# Editing an antibody Fv against Arabidopsis prefoldin subunit 5

Target, prefoldin subunit 5 (PFD5) of Arabidopsis thaliana: MASSSSRGEMEKMGIDQLKALKEQADLEVNLLQDSLNNIRTATVRLDAAAAALNDLSLRPQGKKMLVPLTASLYVPGTLDEADKVLVDIGTGYFIEKTMDDGKDYCQRKINLLKSNFDQLFEVAAKKKSVADEAGMVLQAKVKQLTAATTS

Starting Fv: VH: EVQLVESGGGLVRPGRSLRLSCTVSGFTFGDYTMSWVRQAPGKGLEWISYIRSKAYNYVTEYAASVKGRFTISRDDSKNIAYLQMNSLKTEDTAVYYCARDRGEDSDWEDYFDLWGQGTTVTVSS VL: DIQMTQSPSSLSASVGDRVTITCRTSQGIVEALAWYQQKPGKAPKLLIFEASILESGVPSRFSGSGSGTVFTLTISSLQPEDFAAYYCQQFLSYPYTFGQGTRLEIK

Predicted complex (target, then binder):
């Protein structure tokens, strides 16, 4: 959302300045949209992990499952400790947690992602407003110029 | 060698301004969130501000104690982070550290795995 | 803001002693806690993150534990180079806050 002083500055700009302002704002919005999509994807993955942890916590110890040996080969195995998981915390570190602690970890990360999303979404909305205002002022100036040349 | 080097500290009177610089080497500066953390004489640590990477549109945040007076910025082409400190108060007297937020963009963890040596700012009449 | 309170504020101990420093938080932070060491005249150095994970290059005599609102840093056999201030820091939510610090003097 642009301020009224920002609108007043745009109306003083020439057509070339307005085009440059709009193009830069549009580019920044596109880059922000990519970042927002990445955060959304990460959130979906953590939601799925939390759901999987919940499902595993409801299963009896010793339940059979397929255990990967390679990307293309699986063997039968059993759940050895129904209440424990390894959590990837980034940078190659894994730690052992209970199922409940793993769910709590997932929820903590989801909350962080939501906060980051909200922060960037507000920035993107402000940039979008600048782009839209610049476009409206630009269109008005072009229309005014066009009307002058037809008379 | 990975390092952060702060500069620009000094003695100033209240109401004046200073600009601190943090020069970075040995890692891909543009991928990291950078923070400023200060320590008043004989006191503990206080987080001041961060600036996020280009992927996060260089979004900034400030502690309430400095908001409106301090401005964090960065120049990724020069590997430098800046802290512009305006309207300085005696309470701003501290050693100022720049710090790297741990992890890459996708981790967004806000604890600090690399610190500079600090630069001293003294605000006195 | 999440308040961080360390205890004790200072202590003296002998080489070889087991030392425990406590950090209490004003609200639950799950395991979003880091510990730092700061030697006199030097910058802080990260020791532990996620409450219990040692940063690379940190001696194994350092350990961390806890979750929720109470966390501890333990040095199992104190060495002369461990003379320093120690700080906890929460990284659950903005603004990120530090404990007031614990000064460890080695006698």
């Amino acid at each position: 959302m642009a301020s009224s002083s920002s609108r007043g500055e745009m109306e003083k700009m020439g057509i070339d300045q307005l085009k440059a302002l709009k193009e830069q704002a549009d580019l920044e919005v596109n880059l922000l949209q990519d970042s927002l999509n990445n955060i959304r994807t990460a959130t979906v993955r953590l939601d799925a992990a939390a759901a999987a942890l919940n499902d595993l916590s409801l299963r009896p110890q010793g339940k059979k499952m397929l255990v990967p040996l390679t990307a293309s080969l699986y063997v039968p195995g059993t759940l050895d400790e129904a209440d424990k998981v390894l959590v990837d915390i980034g940078t190659g570190y894994f730690i052992e947690k209970t199922m409940d602690d793993g769910k709590d970890y997932c929820q903590r990360k989801i909350n962080l992602l939501k906060s980051n999303f909200d922060q960037l979404f507000e920035v993107a909305a402000k940039k979008k407003s600048v782009a839209d205002e610049a476009g409206m002022v630009l269109q008005a100036k072009v229309k005014q110029l066009t009307a002058a040349t037809t008379s | 060698e990975v390092q952060l080097v702060e500069s620009g500290g000094g003695l100033v009177r209240p109401g004046r301004s200073l600009r601190l610089s943090c020069t970075v080497s040995g890692f891909t500066f543009g991928d990291y969130t950078m923070s400023w953390v200060r320590q008043a004489p004989g006191k503990g640590l206080e987080w001041i501000s961060y600036i996020r990477s280009k992927a996060y549109n260089y979004v900034t945040e400030y502690a309430a104690s400095v908001k409106g007076r301090f401005t964090i910025s960065r120049d990724d082409s020069k590997n430098i982070a800046y802290l512009q400190m305006n309207s300085l108060k005696t309470e701003d007297t501290a050693v100022y550290y720049c710090a790297r937020d741990r992890g890459e963009d996708s981790d967004w963890e806000d604890y600090f795995d690399l610190w500079g040596q600090g630069t001293t700012v003294t605000v006195s009449s | 803001d999440i308040q961080m309170t360390q205890s004790p504020s200072s202590l003296s101990a002998s080489v070889g002693d087991r030392v425990t420093i406590t950090c209490r938080t004003s609200q639950g932070i799950v395991e979003a806690l880091a510990w730092y060491q700061q030697k006199p005249g030097k910058a802080p150095k990260l020791l532990i993150f996620e409450a219990s994970i040692l940063e690379s290059g940190v001696p194994s005599r350092f350990s961390g534990s806890g979750s929720g609102t109470v966390f501890t840093l333990t040095i199992s056999s104190l060495q002369p180079e461990d003379f320093a201030a120690y700080y906890c820091q929460q990284f659950l939510s903005y603004p990120y806050t530090f404990g007031q610090g614990t000064r460890l003097e080695i006698k």

The site is mostly helical. Heavy-chain CDR-H2 lies against target L32, S35, I39, L120 and V123, while CDR-H3 reaches target K109 and L113. The light chain meets a charged patch at target K97, D101 and R108, and a hydrophobic one around target I89 and I95.

Numbering is sequential along each chain. Every structure and outcome here is computed, and none is measured.

## Round 1: heavy-chain S106M

Q: Heavy-chain S106, in CDR-H3, has no lasting contact with the target. Characterise the effect of S106M on binding.

A: Unfavourable: predicted binding suffers. Methionine reaches target N38, but the Fv shifts and heavy-chain E109 loses its salt bridge to target K109. The long side chain may fit only by displacing its neighbours. The starting design remains the current lead.

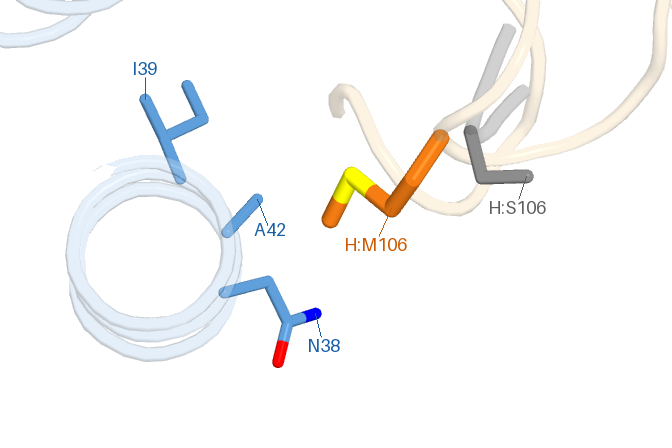
Heavy-chain S106M with target N38, I39 and A42, showing the old side chain in gray, the new in orange and target residues in blue. Each close-up shows one of several predicted models, with close polar atoms joined by dashes; the description keeps to bonds found in a majority of the models.

## Round 2: heavy-chain D107H

Q: Heavy-chain D107, in CDR-H3, grazes target K109 and L112. If I introduce D107H, does binding go down?

A: Yes, predicted binding drops steeply, and the edit is discarded. The Fv can no longer be placed reliably, so contacts cannot explain why histidine fares so badly.

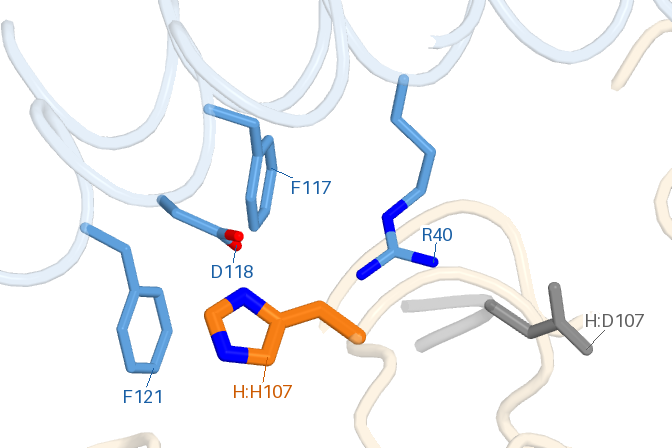
Heavy-chain D107H, with the old binder laid onto the new pose, beside target R40, F117, D118 and F121.

## Round 3: heavy-chain S106I

Q: Heavy-chain S106 still lacks a steady partner. Does S106I reduce affinity for the target?

A: No, it raises predicted affinity, and this variant becomes the current lead. Isoleucine rests against target N38, I39 and A42. Its compact, branched hydrocarbon probably fits this helical surface better than either small, polar serine or longer methionine.

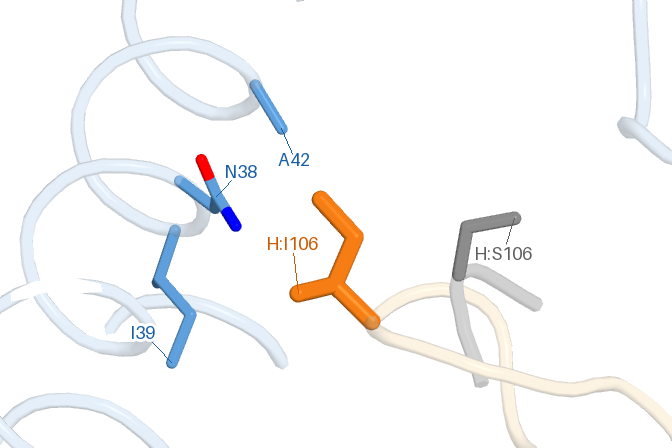
Heavy-chain S106I beside target N38, I39 and A42.

## Round 4: heavy-chain E109Y

Q: Heavy-chain E109, in CDR-H3, forms salt bridges with target R108 and K109 and leans on target L112. Is E109Y an upgrade over the current lead?

A: No, it is a large predicted downgrade, so glutamate stays. No dependable pose emerges. Neutral, bulky tyrosine presumably cannot replace a carboxylate that pairs with neighbouring positive charges.

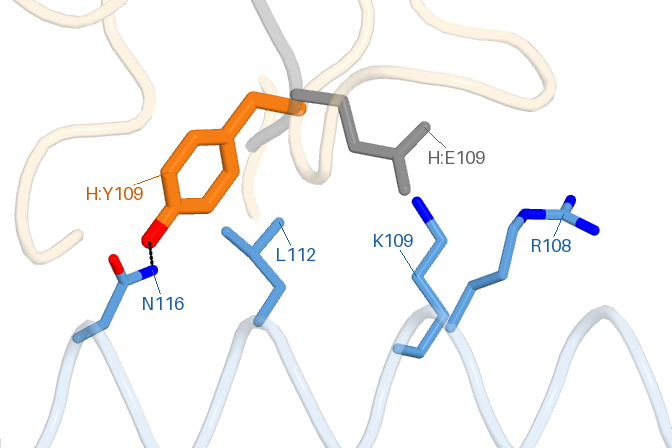
Heavy-chain E109Y beside target R108, K109, L112 and N116.

## Round 5: heavy-chain N57K

Q: Heavy-chain N57, in CDR-H2, sits against target L32 and V123. Would N57K tighten or loosen the grip?

A: Loosen it greatly, by prediction, and the edit is dropped. The binding pose becomes uncertain. A long, charged side chain may be hard to accommodate beside these hydrophobic residues.

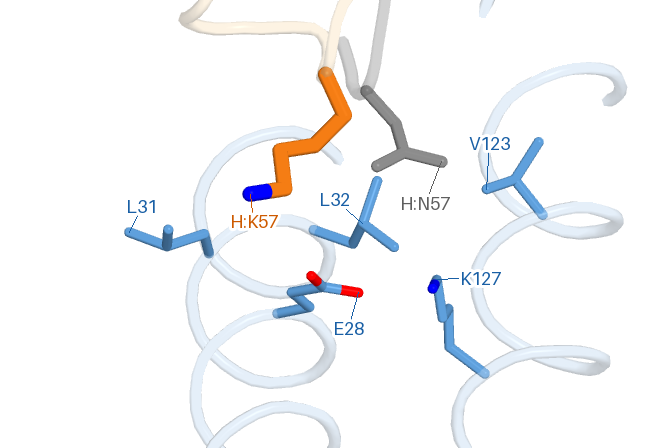
Heavy-chain N57K beside target E28, L32, V123 and K127.

## Round 6: heavy-chain I106R

Q: Heavy-chain I106 touches target N38, I39 and A42. Characterise the effect of I106R on binding.

A: Strongly unfavourable: computed binding suffers badly, so isoleucine is retained. The variant has no trustworthy placement. Arginine probably brings too much length, along with a charge that is costly to bury on a largely nonpolar patch.

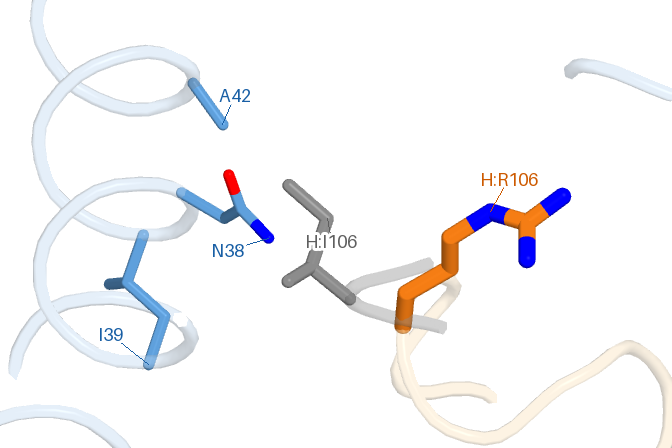
Heavy-chain I106R beside target N38, I39 and A42.

## Round 7: light-chain E50Q

Q: Light-chain E50, in CDR-L2, lies against target Y105 and forms a salt bridge with target R108. If I introduce E50Q, does binding go down?

A: Yes, predicted binding falls sharply, and the current lead stands. The Fv finds no convincing pose. Glutamine has nearly the shape of glutamate but is neutral, which suggests that the charge pairing with target R108 is what matters.

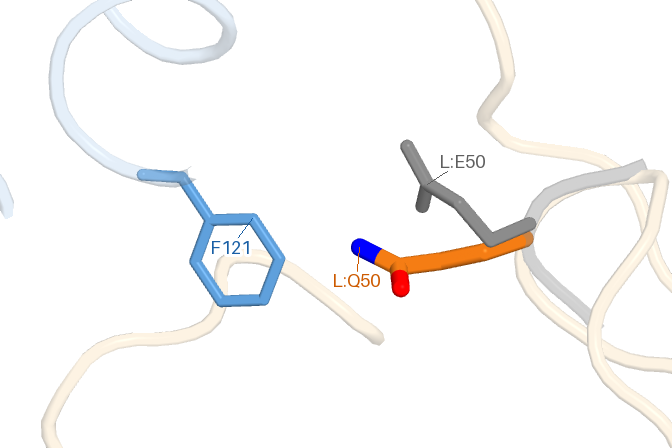
Light-chain E50Q, with the old binder laid onto the new pose, beside target F121.

## Round 8: heavy-chain D107Y

Q: In the current lead, heavy-chain D107 forms a salt bridge with target K109. Does D107Y reduce affinity?

A: No, it raises predicted affinity slightly and is carried forward. Tyrosine contacts target L46, K109 and L113, with a backbone hydrogen bond to target N116. Heavy-chain I106 also gains a backbone hydrogen bond to that asparagine, and heavy-chain W108 picks up target Q119 and L120. The broader packing seems just to outweigh the lost salt bridge. Given the histidine result, a ring alone appears insufficient.

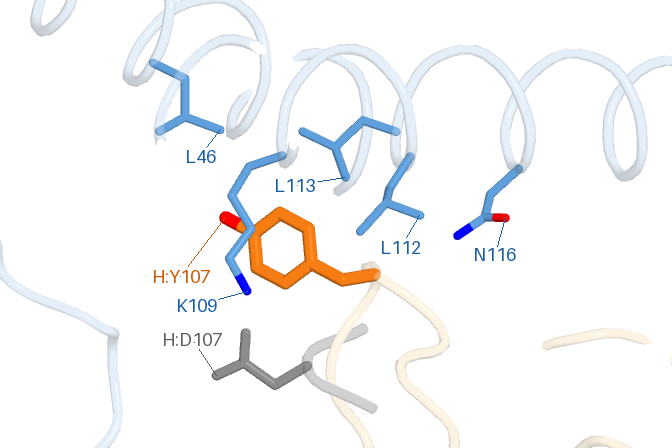
Heavy-chain D107Y, with the old binder laid onto the new pose, beside target L46, K109, L113 and N116.

## Round 9: heavy-chain W108S and light-chain V30Q/E31N

Q: Heavy-chain W108, in CDR-H3, covers target N116, Q119 and L120. In CDR-L1, light-chain V30 touches target D104 and R108, while light-chain E31 pairs with target K97 but sits near the like charge of target D101. Is W108S/V30Q/E31N an upgrade?

A: No, it is a predicted downgrade, and none of the edits is kept. Heavy-chain S108 makes a backbone hydrogen bond to target K109. Light-chain Q30 only brushes target D104 and R108, and light-chain N31 skims target D101 and D104. The pose shifts, rearranging the CDR-H2 contacts. Losing the broad tryptophan ring is a plausible cause, but the combined edits prevent assigning blame.

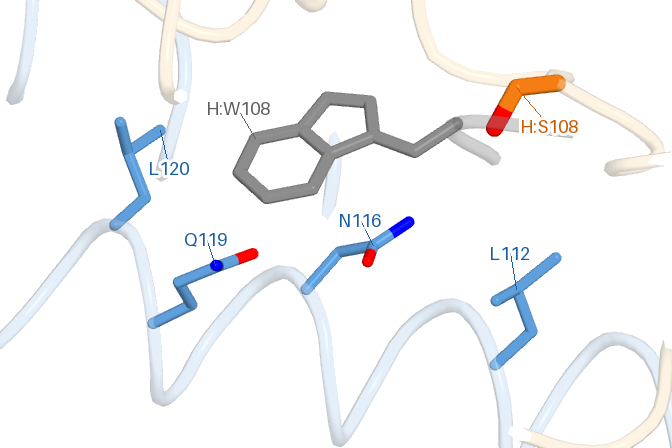
Heavy-chain W108S beside target L112, N116, Q119 and L120.

## Round 10: heavy-chain V59I and light-chain V30S/E31S

Q: Heavy-chain V59, in CDR-H2, scarcely reaches target Q119, L120 and V123. Light-chain V30 still touches target D104 and R108, and light-chain E31 still pairs with target K97 near target D101. Would V59I/V30S/E31S tighten or loosen the grip?

A: Tighten it, as modelled, and all three edits enter the current lead. Heavy-chain I59 settles against target Q119 and V123. Light-chain S30 hydrogen-bonds to target D104 and R108, while light-chain S31 makes only glancing contact with target K97, Y105 and R108. A filled gap, new hydrogen bonds and relief of charge repulsion may each contribute, though none is tested alone.

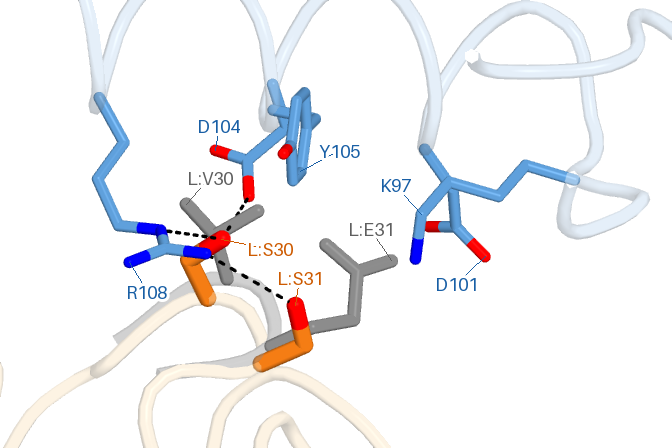
Light-chain V30S/E31S beside target K97, D101, D104, Y105 and R108.

## Round 11: heavy-chain N57A

Q: Heavy-chain N57 rests on target L32 and V123. Characterise the effect of N57A on binding.

A: Neutral: predicted binding is about the same, and the current lead stands. Alanine keeps both contacts, suggesting that the amide is dispensable. Meanwhile, target L120 trades contact with heavy-chain W108 for contact with heavy-chain I59.

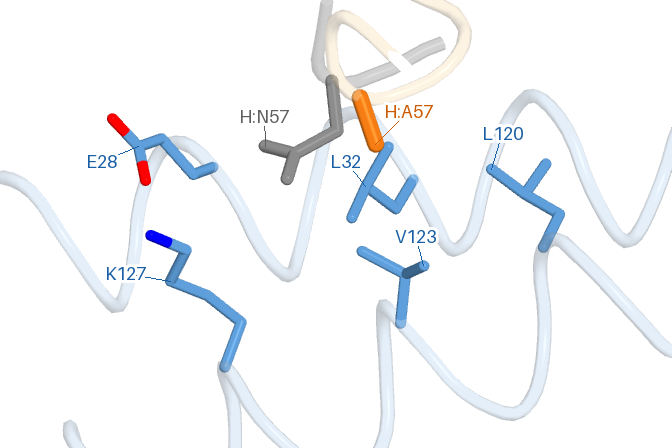
Heavy-chain N57A beside target L32, L120 and V123.

## Round 12: heavy-chain W108Y

Q: Heavy-chain W108 spans target N116, Q119 and L120. If I introduce W108Y, does binding go down?

A: Yes, it is expected to drop, so tryptophan stays. Of those partners, tyrosine keeps only target N116. Contacts form with target I89, T91 and Y93 elsewhere, but heavy-chain N57 loses target L32, heavy-chain I59 loses target V123, and light-chain A32 loses target R108. The smaller ring probably covers too little of the helix.

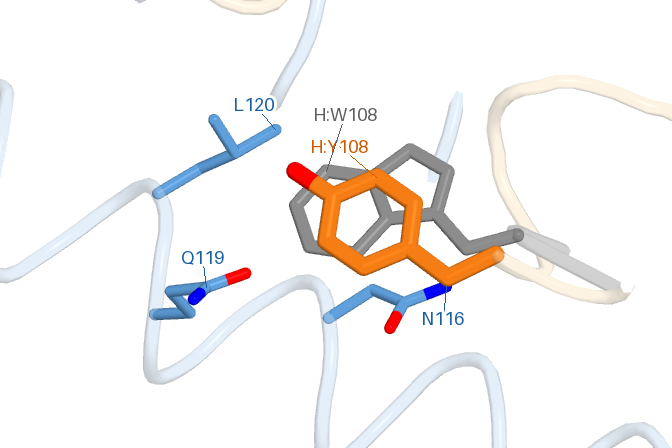
Heavy-chain W108Y beside target N116, Q119 and L120.

## Round 13: light-chain S31E/E50M

Q: Light-chain S31 grazes target K97, Y105 and R108. Light-chain E50 touches target Y105 and forms its salt bridge with target R108. Does S31E/E50M reduce affinity?

A: Yes, it greatly reduces predicted affinity, and both edits are dropped. The complex has no reliable arrangement. Earlier designs dock with light-chain E31 present, so losing the charge at light-chain position 50 is the likelier cause, although this round does not separate the two.

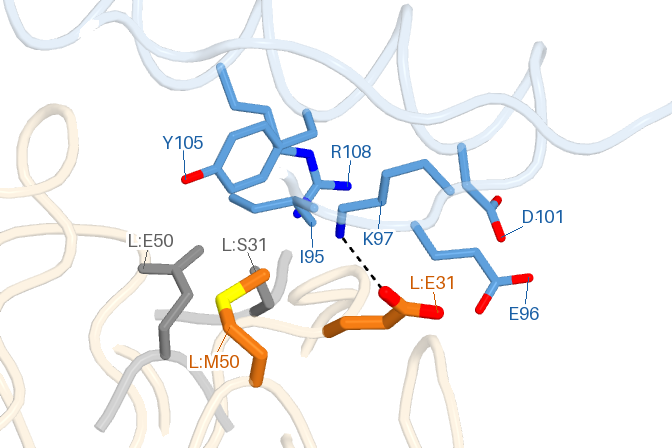
Light-chain S31E/E50M beside target K97, D101, Y105 and R108.

## Round 14: heavy-chain N57G

Q: Heavy-chain N57 still contacts target L32 and V123. Is N57G an upgrade over the current lead?

A: Yes, it is a slight predicted upgrade, and it is kept. Glycine hardly reaches target L32, L120 and V123. However, heavy-chain A55 gains target L31 and heavy-chain I59 gains target L120, which heavy-chain Y56 and W108 release. Removing the side chain may let the loop settle more comfortably.

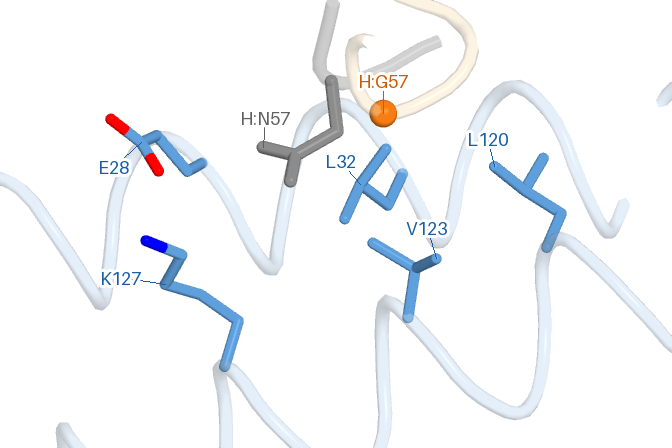
Heavy-chain N57G beside target L32, L120 and V123.

## Round 15: light-chain E50W

Q: Light-chain E50 holds target R108 in a salt bridge. Would E50W tighten or loosen the grip?

A: Loosen it severely, in the prediction, so glutamate remains. No credible pose is found. Tryptophan can stack against arginine, but here that apparently cannot substitute for a negative charge.

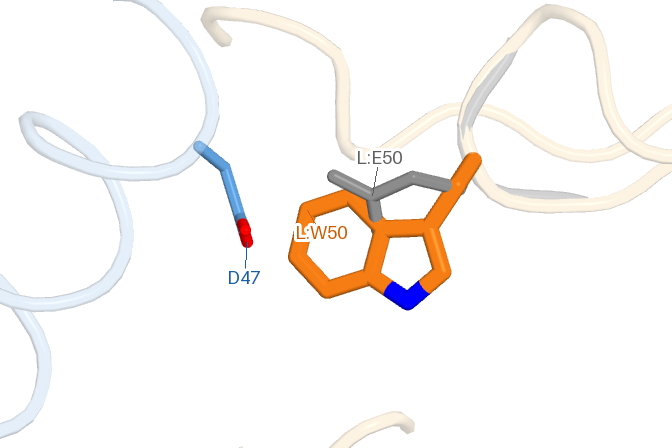
Light-chain E50W, with the old binder laid onto the new pose, beside target D47.

## Round 16: light-chain A32E

Q: Light-chain A32, in CDR-L1, lies against target R108. Characterise the effect of A32E on binding.

A: Neutral: computed binding is essentially unaltered, and the edit is not adopted. Glutamate forms a salt bridge with target K109, but heavy-chain E109 and light-chain E50 both lose theirs to target R108. Packing also changes, with heavy-chain Y56 gaining target I39 and L120 and light-chain I53 losing target I95. Gains and losses seem to cancel.

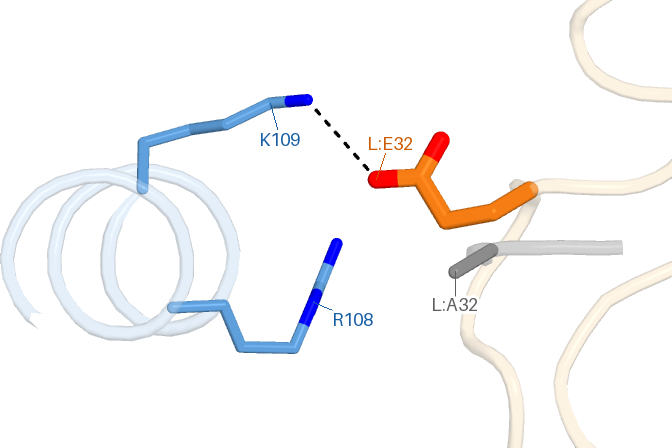
Light-chain A32E beside target R108 and K109.

## Heavy-chain N57G/V59I/S106I/D107Y and light-chain V30S/E31S

The best design overall is the round 14 variant. It is predicted to bind far better than the starting Fv, and its interface is modelled with confidence.

Final sequence: VH: EVQLVESGGGLVRPGRSLRLSCTVSGFTFGDYTMSWVRQAPGKGLEWISYIRSKAYGYITEYAASVKGRFTISRDDSKNIAYLQMNSLKTEDTAVYYCARDRGEDIYWEDYFDLWGQGTTVTVSS VL: DIQMTQSPSSLSASVGDRVTITCRTSQGISSALAWYQQKPGKAPKLLIFEASILESGVPSRFSGSGSGTVFTLTISSLQPEDFAAYYCQQFLSYPYTFGQGTRLEIK

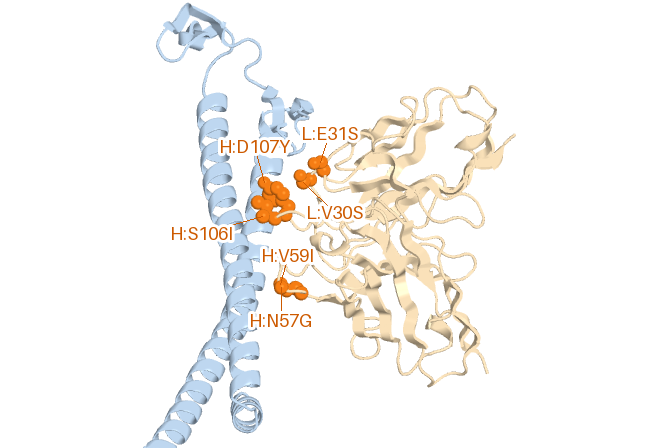
The whole final complex, with the target in pale blue, the binder in pale orange and side chains that differ from the start as orange spheres.

## What this target wants from a binder

The predictions favour acidic partners for the target's basic patch: light-chain E50 for target R108, and heavy-chain E109 for target R108 and K109. Every variant lacking either glutamate fares far worse, while an extra one at light-chain position 32 brings no net gain.

Along the helices, they favour well-fitted hydrophobic side chains in CDR-H3. In the final model, heavy-chain I106 meets target I39 and L113, heavy-chain Y107 meets target L46, K109 and L113, and both make backbone hydrogen bonds to target N116. Heavy-chain W108 lays its broad ring over target N116 and Q119.

Small residues suit heavy-chain position 57, with glycine slightly ahead. Heavy-chain I59, against target Q119, L120 and V123, and the small, polar light-chain S30 and S31 are favoured as a set.

The predictions argue against removing either anchoring glutamate and, on the heavy chain, against lysine at 57, methionine or arginine at 106, histidine at 107 and shrinking the tryptophan at 108.